Client: The target is a blue (type 1) copper domain-containing protein, and the site is a patch of its surface loops.

Target sequence: MKAALKIMLLLALSGAWSFPCLAGEAAEVRIEGMQFVPQHLKIRAGTSVTWVNREKRNNHSVFFEKEGLAESDRLFPGETWQRTFDQPGSYPYVCGPHPDMTGTVDVEP

Starting minibinder, 88 residues: QELRHILERYPGYIYYLLEDLVNWIEDMEEFVKKHPNSKAGKEGKKLIKKYKKFLYEADKNGFSDEKIIEFYDIAMEEFKEFLKLAKQ

Folding the sequences together gives this model.
């Protein structure tokens, strides 16, 4: 407990890659070639996932329609969208404008 | 509806660019139906007309990949601006 707090404080003071709130892991899904890469992402609970459109053209979105969530804003080249996954499970999604573009986020128990 | 058959003439990468234009027209039509007199609604009406005209000419005349890409690059920035206006 006291040792863990000291380590966390030292990392915050080192400055180079300090984040104000280090709650969990980070992962990335690239959008390129009309695909989500990786198509099937496996993560631990608490991971924040960032989708980034790496294409030169096209717009995309991230739409977890089975959950009934709203479609993300449209992602033009270089734009990003982020979601944190706290609960174990399988989270399939599609690109709204391109519904044959599919992916999953699988969160480990 | 009628616009989507045009896409079948343009396979591959160009198909996806034209599909975006059709999707953007549909998005703007939905917005204009709900908010016809807003600033975004007026802009949407203008862009719908512009993009439909381009698609009909593409169907009639057959456009090169270069012509479609050039139009698309301009249209993408215009649609981004429409989306910003629509959030206001």
């Amino acid at each position: 407990m006291k040792a863990a707090l000291k380590i966390m404080l030292l990392l915050a003071l080192s400055g180079a890659w300090s984040f104000p709130c280090l709650a969990g892991e980070a992962a990335e899904v690239r959008i390129e070639g009309m695909q989500f890469v990786p198509q099937h992402l496996k993560i631990r609970a608490g991971t924040s996932v960032t989708w980034v459109n790496r294409e030169k053209r096209n717009n995309h979105s991230v739409f977890f329609e089975k959950e009934g969530l709203a479609e993300s804003d449209r992602l033009f080249p270089g734009e990003t969208w982020q979601r944190t996954f706290d609960q174990p499970g399988s989270y399939p999604y599609v690109c709204g404008p391109h519904p044959d573009m599919t992916g999953t986020v699988d969160v480990e128990p | 509806q009628e616009l989507r058959h045009i896409l079948e003439r343009y396979p591959g990468y160009i198909y996806y660019l034209l599909e975006d234009l059709v999707n953007w027209i549909e998005d703007m039509e939905e917005f204009v139906k709900k908010h016809p007199n807003s600033k975004a609604g007026k802009e949407g009406k203008k862009l719908i007309k512009k993009y439909k005209k381009f698609l009909y000419e593409a169907d009639k005349n057959g456009f090169s990949d270069e012509k479609i890409i050039e139009f698309y690059d301009i249209a993408m920035e215009e649609f981004k601006e429409f989306l910003k206006l629509a959030k206001q």

How do they meet?

Consultant: The structures and outcomes here all come from a structural model, so they are plausible predictions rather than measurements. Binder helix 2 lies against target M34, N59, P97 and H98, while helix 4 covers target F76. Both helices reach the target's R57 and R74.

Client: What does Y16N do in binder helix 2?

Consultant: It is predicted to strengthen binding. Tyrosine and asparagine both rest against target M34, so the contacts don't explain why the smaller side chain does better. This variant becomes the best design so far. Each variant is built on, and compared with, whichever design holds that place.

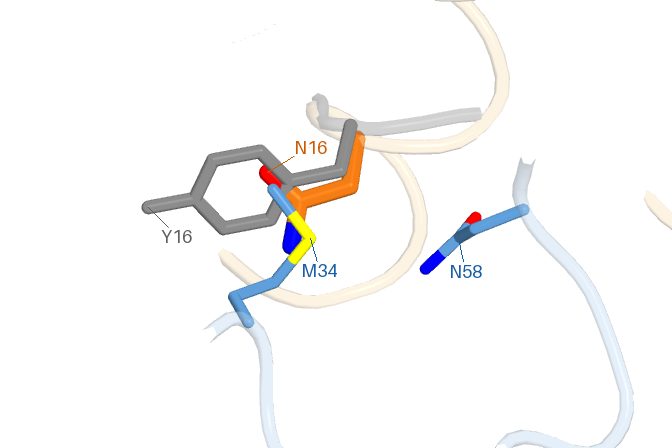
Y16N beside target M34 and N58, with the old side chain gray, the new one orange and target residues blue. In every panel, a dashed line is a polar contact in that particular model; the description keeps to bonds found in a majority of the models.

Client: What about D73E/L83D in binder helix 4?

Consultant: The modelled interaction gets much weaker, and neither mutation is kept. Binder E73 preserves the salt bridge to target R57, but D83 gives up the leucine's packing against target R74 and F76. Losing that nonpolar cover may be the cost, though the two mutations aren't separated.

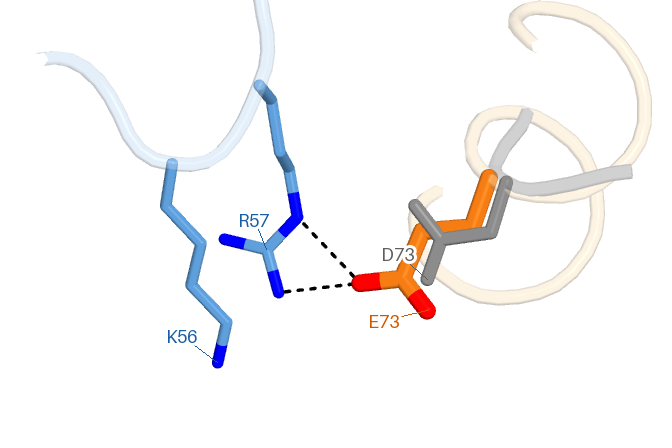
Binder D73E with target K56 and R57.

Client: And D20H/L83M?

Consultant: Predicted binding is far weaker, so the pair is dropped. Binder D20 normally hydrogen-bonds to target N59 and H98, and L83 lies against target R74 and F76. The variant can't be placed reliably on the target, leaving its new contacts unknown.

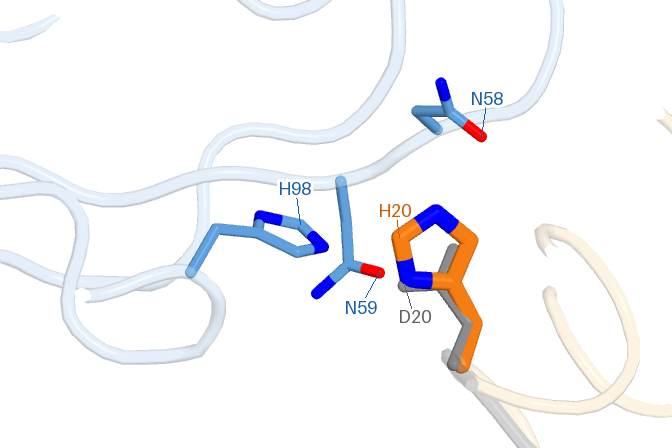
D20H with target N58, N59 and H98.

Client: How does L17M/F79I/K87L fare?

Consultant: It is predicted to weaken binding greatly and is set aside. Binder M17 meets target R57 as the leucine does, but I79 only grazes target F76, and L87 cannot form the lysine's salt bridge to target D73. Binder Y13 also lets go of target R57, and binder D20 loses a hydrogen bond to target N59. New packing by binder W24 against target R74 and F76 apparently fails to compensate.

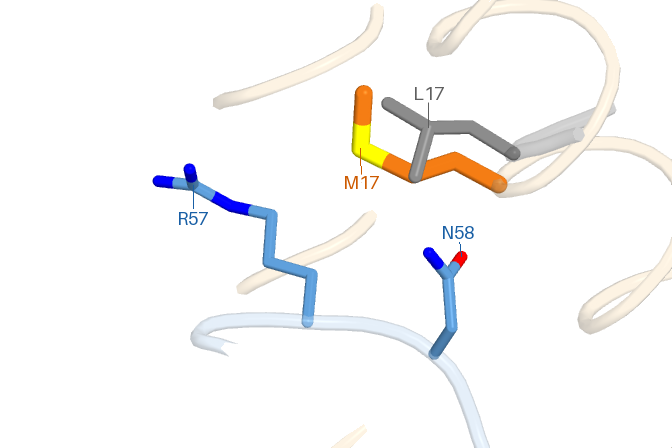
L17M with target R57 and N58.

Client: What happens with Y13E alone?

Consultant: Predicted binding is essentially unchanged, so Y13 stays. This helix 2 tyrosine hydrogen-bonds to target R57 and lies against it, whereas the glutamate hardly reaches it. That suggests the tyrosine's contacts are dispensable here.

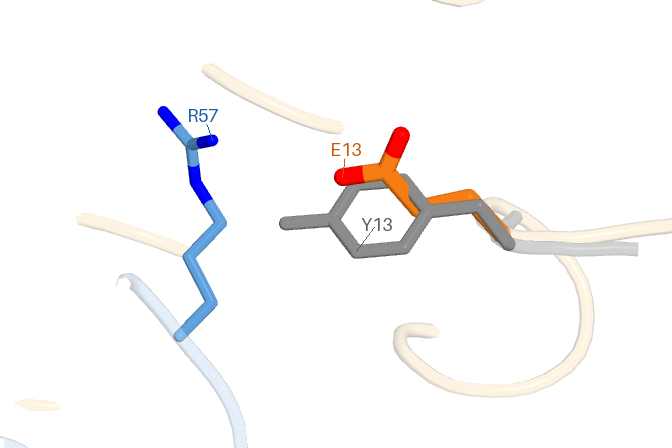
Y13E with target R57.

Client: And E19D/Y72H/F79N?

Consultant: The modelled interaction weakens sharply, and the variant is discarded. Beforehand, binder E19 brushes target H98, Y72 engages target R57 and the N58 backbone, and F79 sits against target F76. No dependable arrangement emerges afterward. Replacing two large aromatic side chains on helix 4 may remove too much packing.

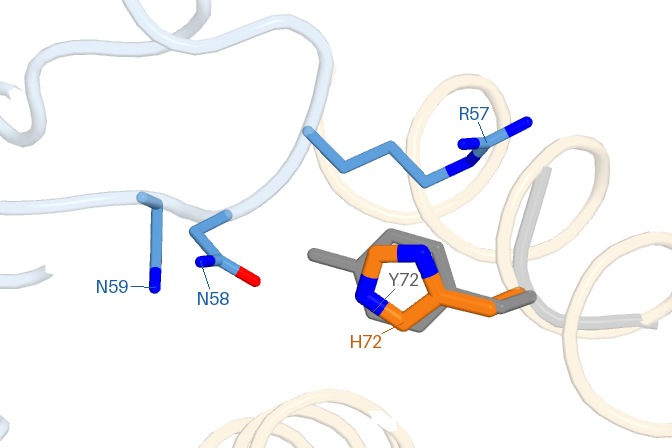
Y72H, overlaid on the earlier design's pose, with target R57, N58 and N59.

Client: What about E19W/M76V?

Consultant: The modelled interaction gets stronger, making this the best design so far. Where the glutamate only skims target H98, binder W19 packs against it and hydrogen-bonds to the target's P97 backbone. Tryptophan offers both a broad ring and an NH donor, which may suit this spot. On helix 4, V76 keeps the methionine's contact with target F76 but loses P77. Binder N16 and D20 gain hydrogen bonds to target N58, while binder Y72 shifts its bond from the target's N58 backbone to that of R57. Neither mutation can take sole credit.

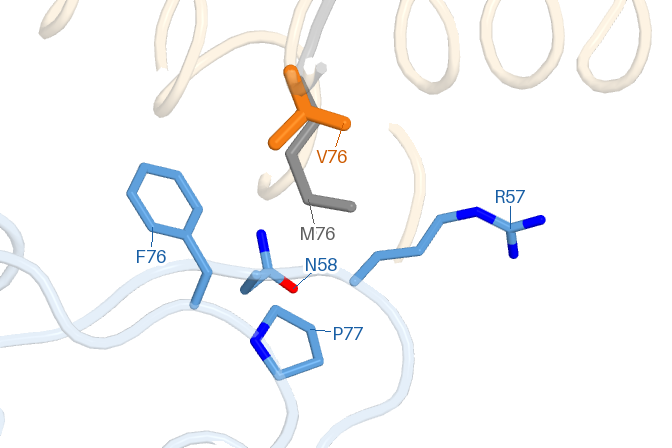
Binder M76V with target R57, N58, F76 and P77.

Client: What does Y13E/L21I/N23D do, all in helix 2?

Consultant: Together they are predicted to strengthen binding, and all three carry forward. Binder E13 now forms a salt bridge with target R57. D23 trades the asparagine's hydrogen bond to the target's P97 backbone for a salt bridge with target R74, while still resting on P97. Position 21 has no lasting target contact either way. Binder F79 gains packing against target R74, and binder W24 loses its packing against target N59. Pairing acids with both arginines is a plausible reason for the gain.

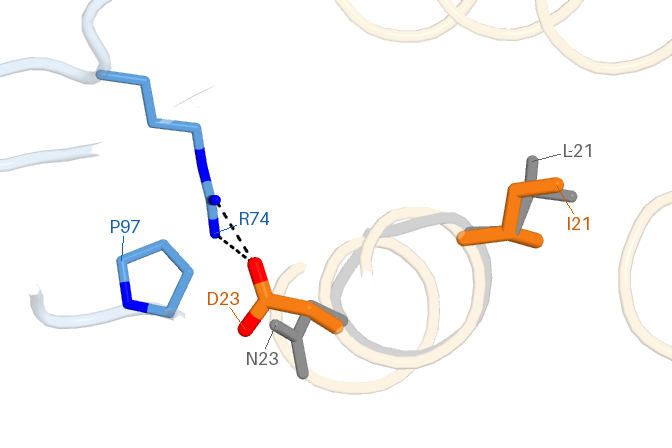
N23D and L21I with target R74 and P97.

Client: And D20E/G41S?

Consultant: Binding is expected to weaken, so neither is adopted. Binder E20 still reaches target N58 and the N59 backbone, but lacks the aspartate's hydrogen bonds to the N59 and H98 side chains. Binder N16 loses its bond to target N58, and W19 its packing against target H98. Position 41, in helix 3, makes no stable target contact before or after.

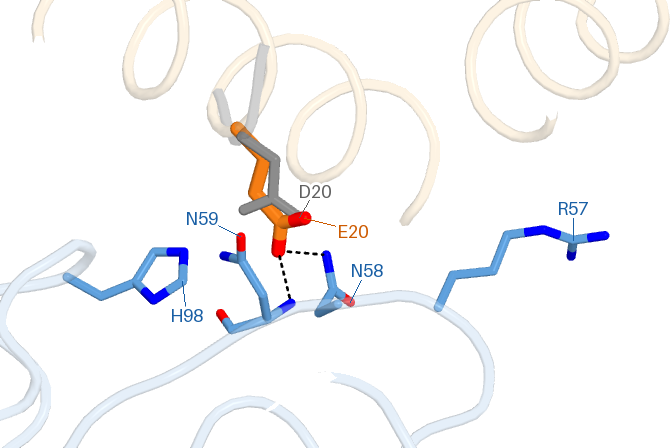
D20E with target R57, N58, N59 and H98.

Client: How about D27K/D73E/F79Y?

Consultant: This variant weakens the modelled interaction and isn't kept. Binder D27 forms a salt bridge with target R74, whereas K27 puts a positive charge beside it, probably causing repulsion. Binder Y79 holds target F76 but loses R74, binder E73 still pairs with target R57, and binder W24 regains packing against target N59.

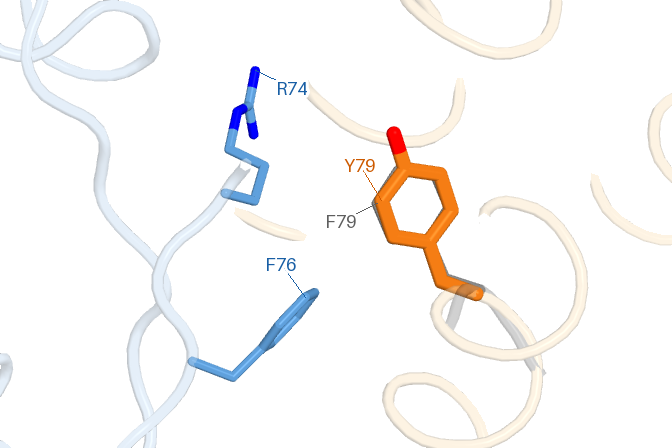
Binder F79Y with target R74 and F76.

Client: What comes of N16Y/D20E/F79E?

Consultant: A large loss of predicted binding, so the best design so far stands. The original residues all touch the target: N16 at M34 and N58, D20 at N58, N59 and H98, and F79 at R74 and F76. The variant's placement is too uncertain to show what their replacements do.

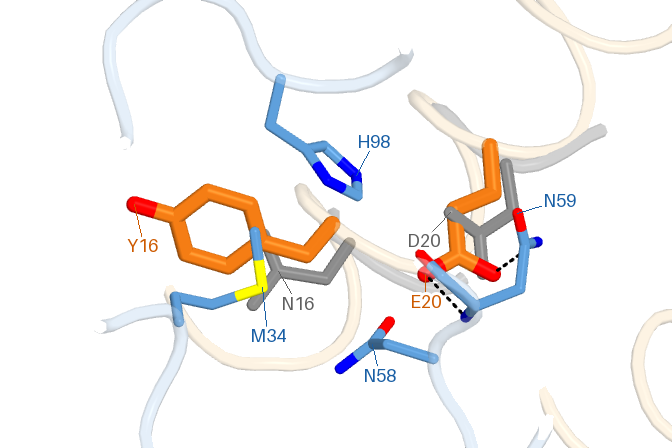
D20E and N16Y with target M34, N58, N59 and H98.

Client: And D23L by itself?

Consultant: It is predicted to weaken binding, and D23 stays. Leucine keeps the packing against target P97 but cannot form the salt bridge to target R74. Binder W19 and F79 also lose their packing against target H98 and R74, respectively. This single change suggests that the charge at position 23 matters beyond filling space.

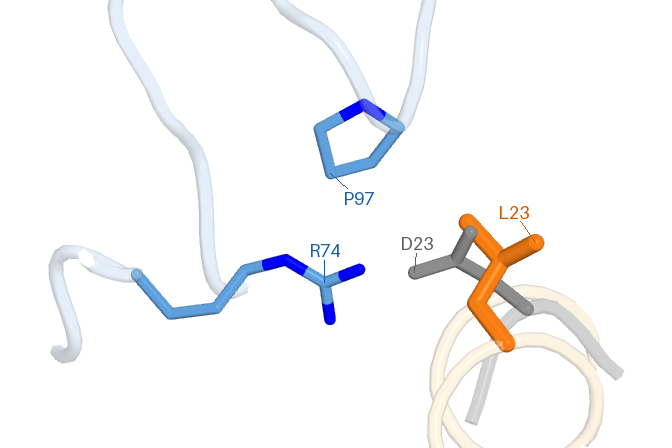
D23L with target R74 and P97.

Client: What about D73I/K80R/L83F in binder helix 4?

Consultant: The modelled interaction becomes far weaker, and none is retained. Isoleucine removes the charge that pairs binder D73 with target R57, while the other mutations enlarge two residues lying against target F76. Without a trustworthy pose, the cause stays open.

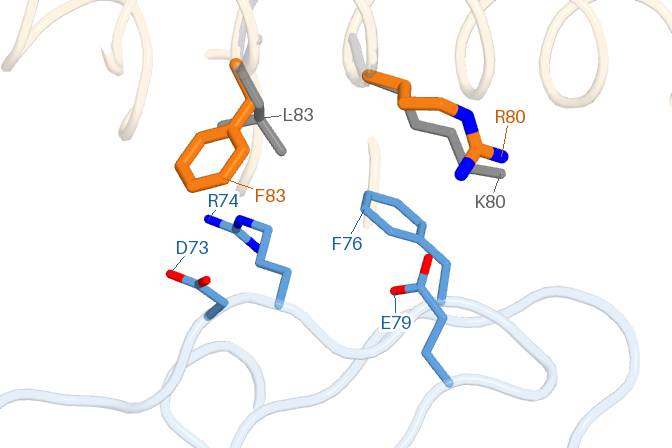
L83F and K80R, overlaid on the earlier design's pose, with target D73, R74, F76 and E79.

Client: How does N16I/L83W do?

Consultant: Predicted binding falls steeply, so both are dropped. Binder I16 still touches target M34, but its backbone hydrogen bond to target N58 is gone, as are binder D20's contacts with N58. W83 loses the leucine's hold on target F76, so a larger nonpolar side chain need not pack better.

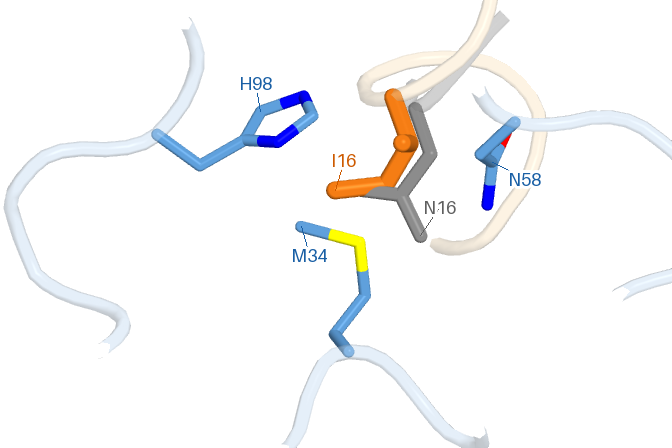
N16I with target M34, N58 and H98.

Client: And L17M/I69L/K87D?

Consultant: These are predicted to weaken binding greatly and are left out. Binder M17 keeps the contact with target R57, and L69 on helix 4 packs against that arginine where isoleucine scarcely reaches. Binder D87, however, loses the salt bridge to target D73. That is a likely contributor, but both variants that remove K87 also carry L17M, so their effects can't be separated.

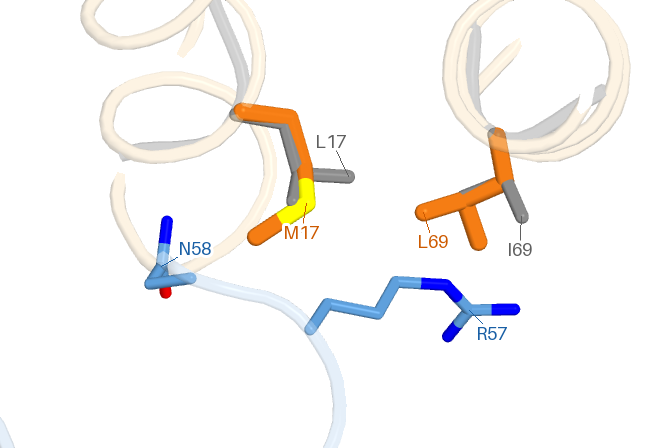
L17M and I69L with target R57 and N58.

Client: What does N16S/K80F/L83W give?

Consultant: A much weaker modelled interaction, and nothing carries forward. It shortens binder N16, beside target M34 and N58, and puts bulky rings at two positions that contact target F76. Crowding is conceivable, but there is no reliable bound structure to confirm it.

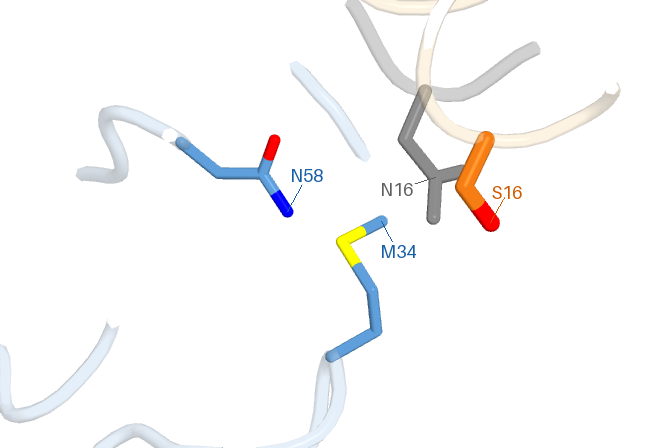
N16S with target M34 and N58.

Client: What about D20E alone?

Consultant: The modelled interaction gets weaker, so D20 remains. Glutamate keeps hydrogen bonds to target N58 and N59, but touches target H98 without bonding to it, and binder N16 loses its backbone bond to target N58. One extra methylene seems to fit this polar network less well, even with the same charge.

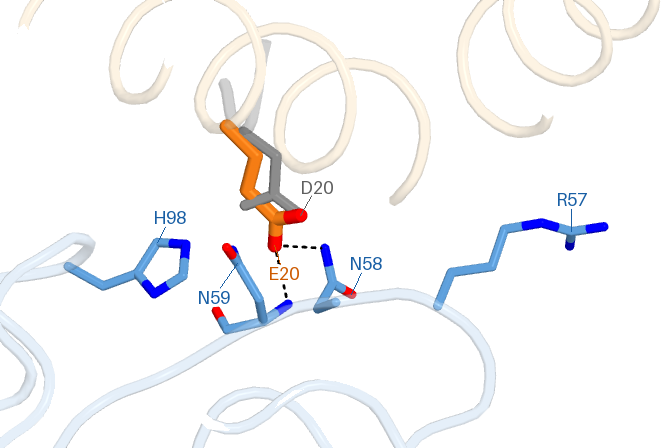
D20E with target R57, N58, N59 and H98.

Client: Which design is best overall?

Consultant: The one carrying Y13E/Y16N/E19W/L21I/N23D/M76V. It is predicted to bind far more strongly than the start, and its interface is modelled with confidence.

Its sequence: QELRHILERYPGEIYNLLWDIVDWIEDMEEFVKKHPNSKAGKEGKKLIKKYKKFLYEADKNGFSDEKIIEFYDIAVEEFKEFLKLAKQ

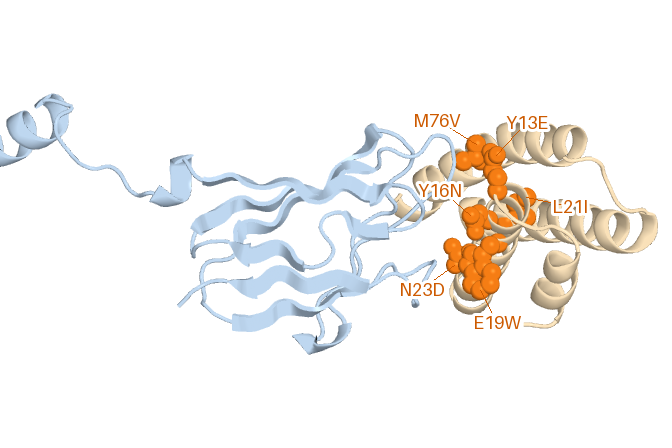
The whole final complex, with the target pale blue, the binder pale orange and side chains that differ from the start as orange spheres.

Client: So what does this target want from a binder?

Consultant: The predictions favor acids around its two arginines: binder E13 and D73 at target R57, and binder D23 and D27 at target R74. Binder K87 supplies the opposite charge for target D73. They also favor a short aspartate at binder position 20, bonding to target N58, N59 and H98, with asparagine at 16 beside target M34 and tryptophan at 19 against target P97 and H98. Binder L17 and Y72 pack against target R57, while binder V76, F79, K80 and L83 surround target F76.

The clearest things to avoid are lengthening binder D20 and making D23 nonpolar. The predictions also disfavor a positive charge beside target R74 and replacements of binder F79, L83 or K87, though that evidence comes only from combined mutations.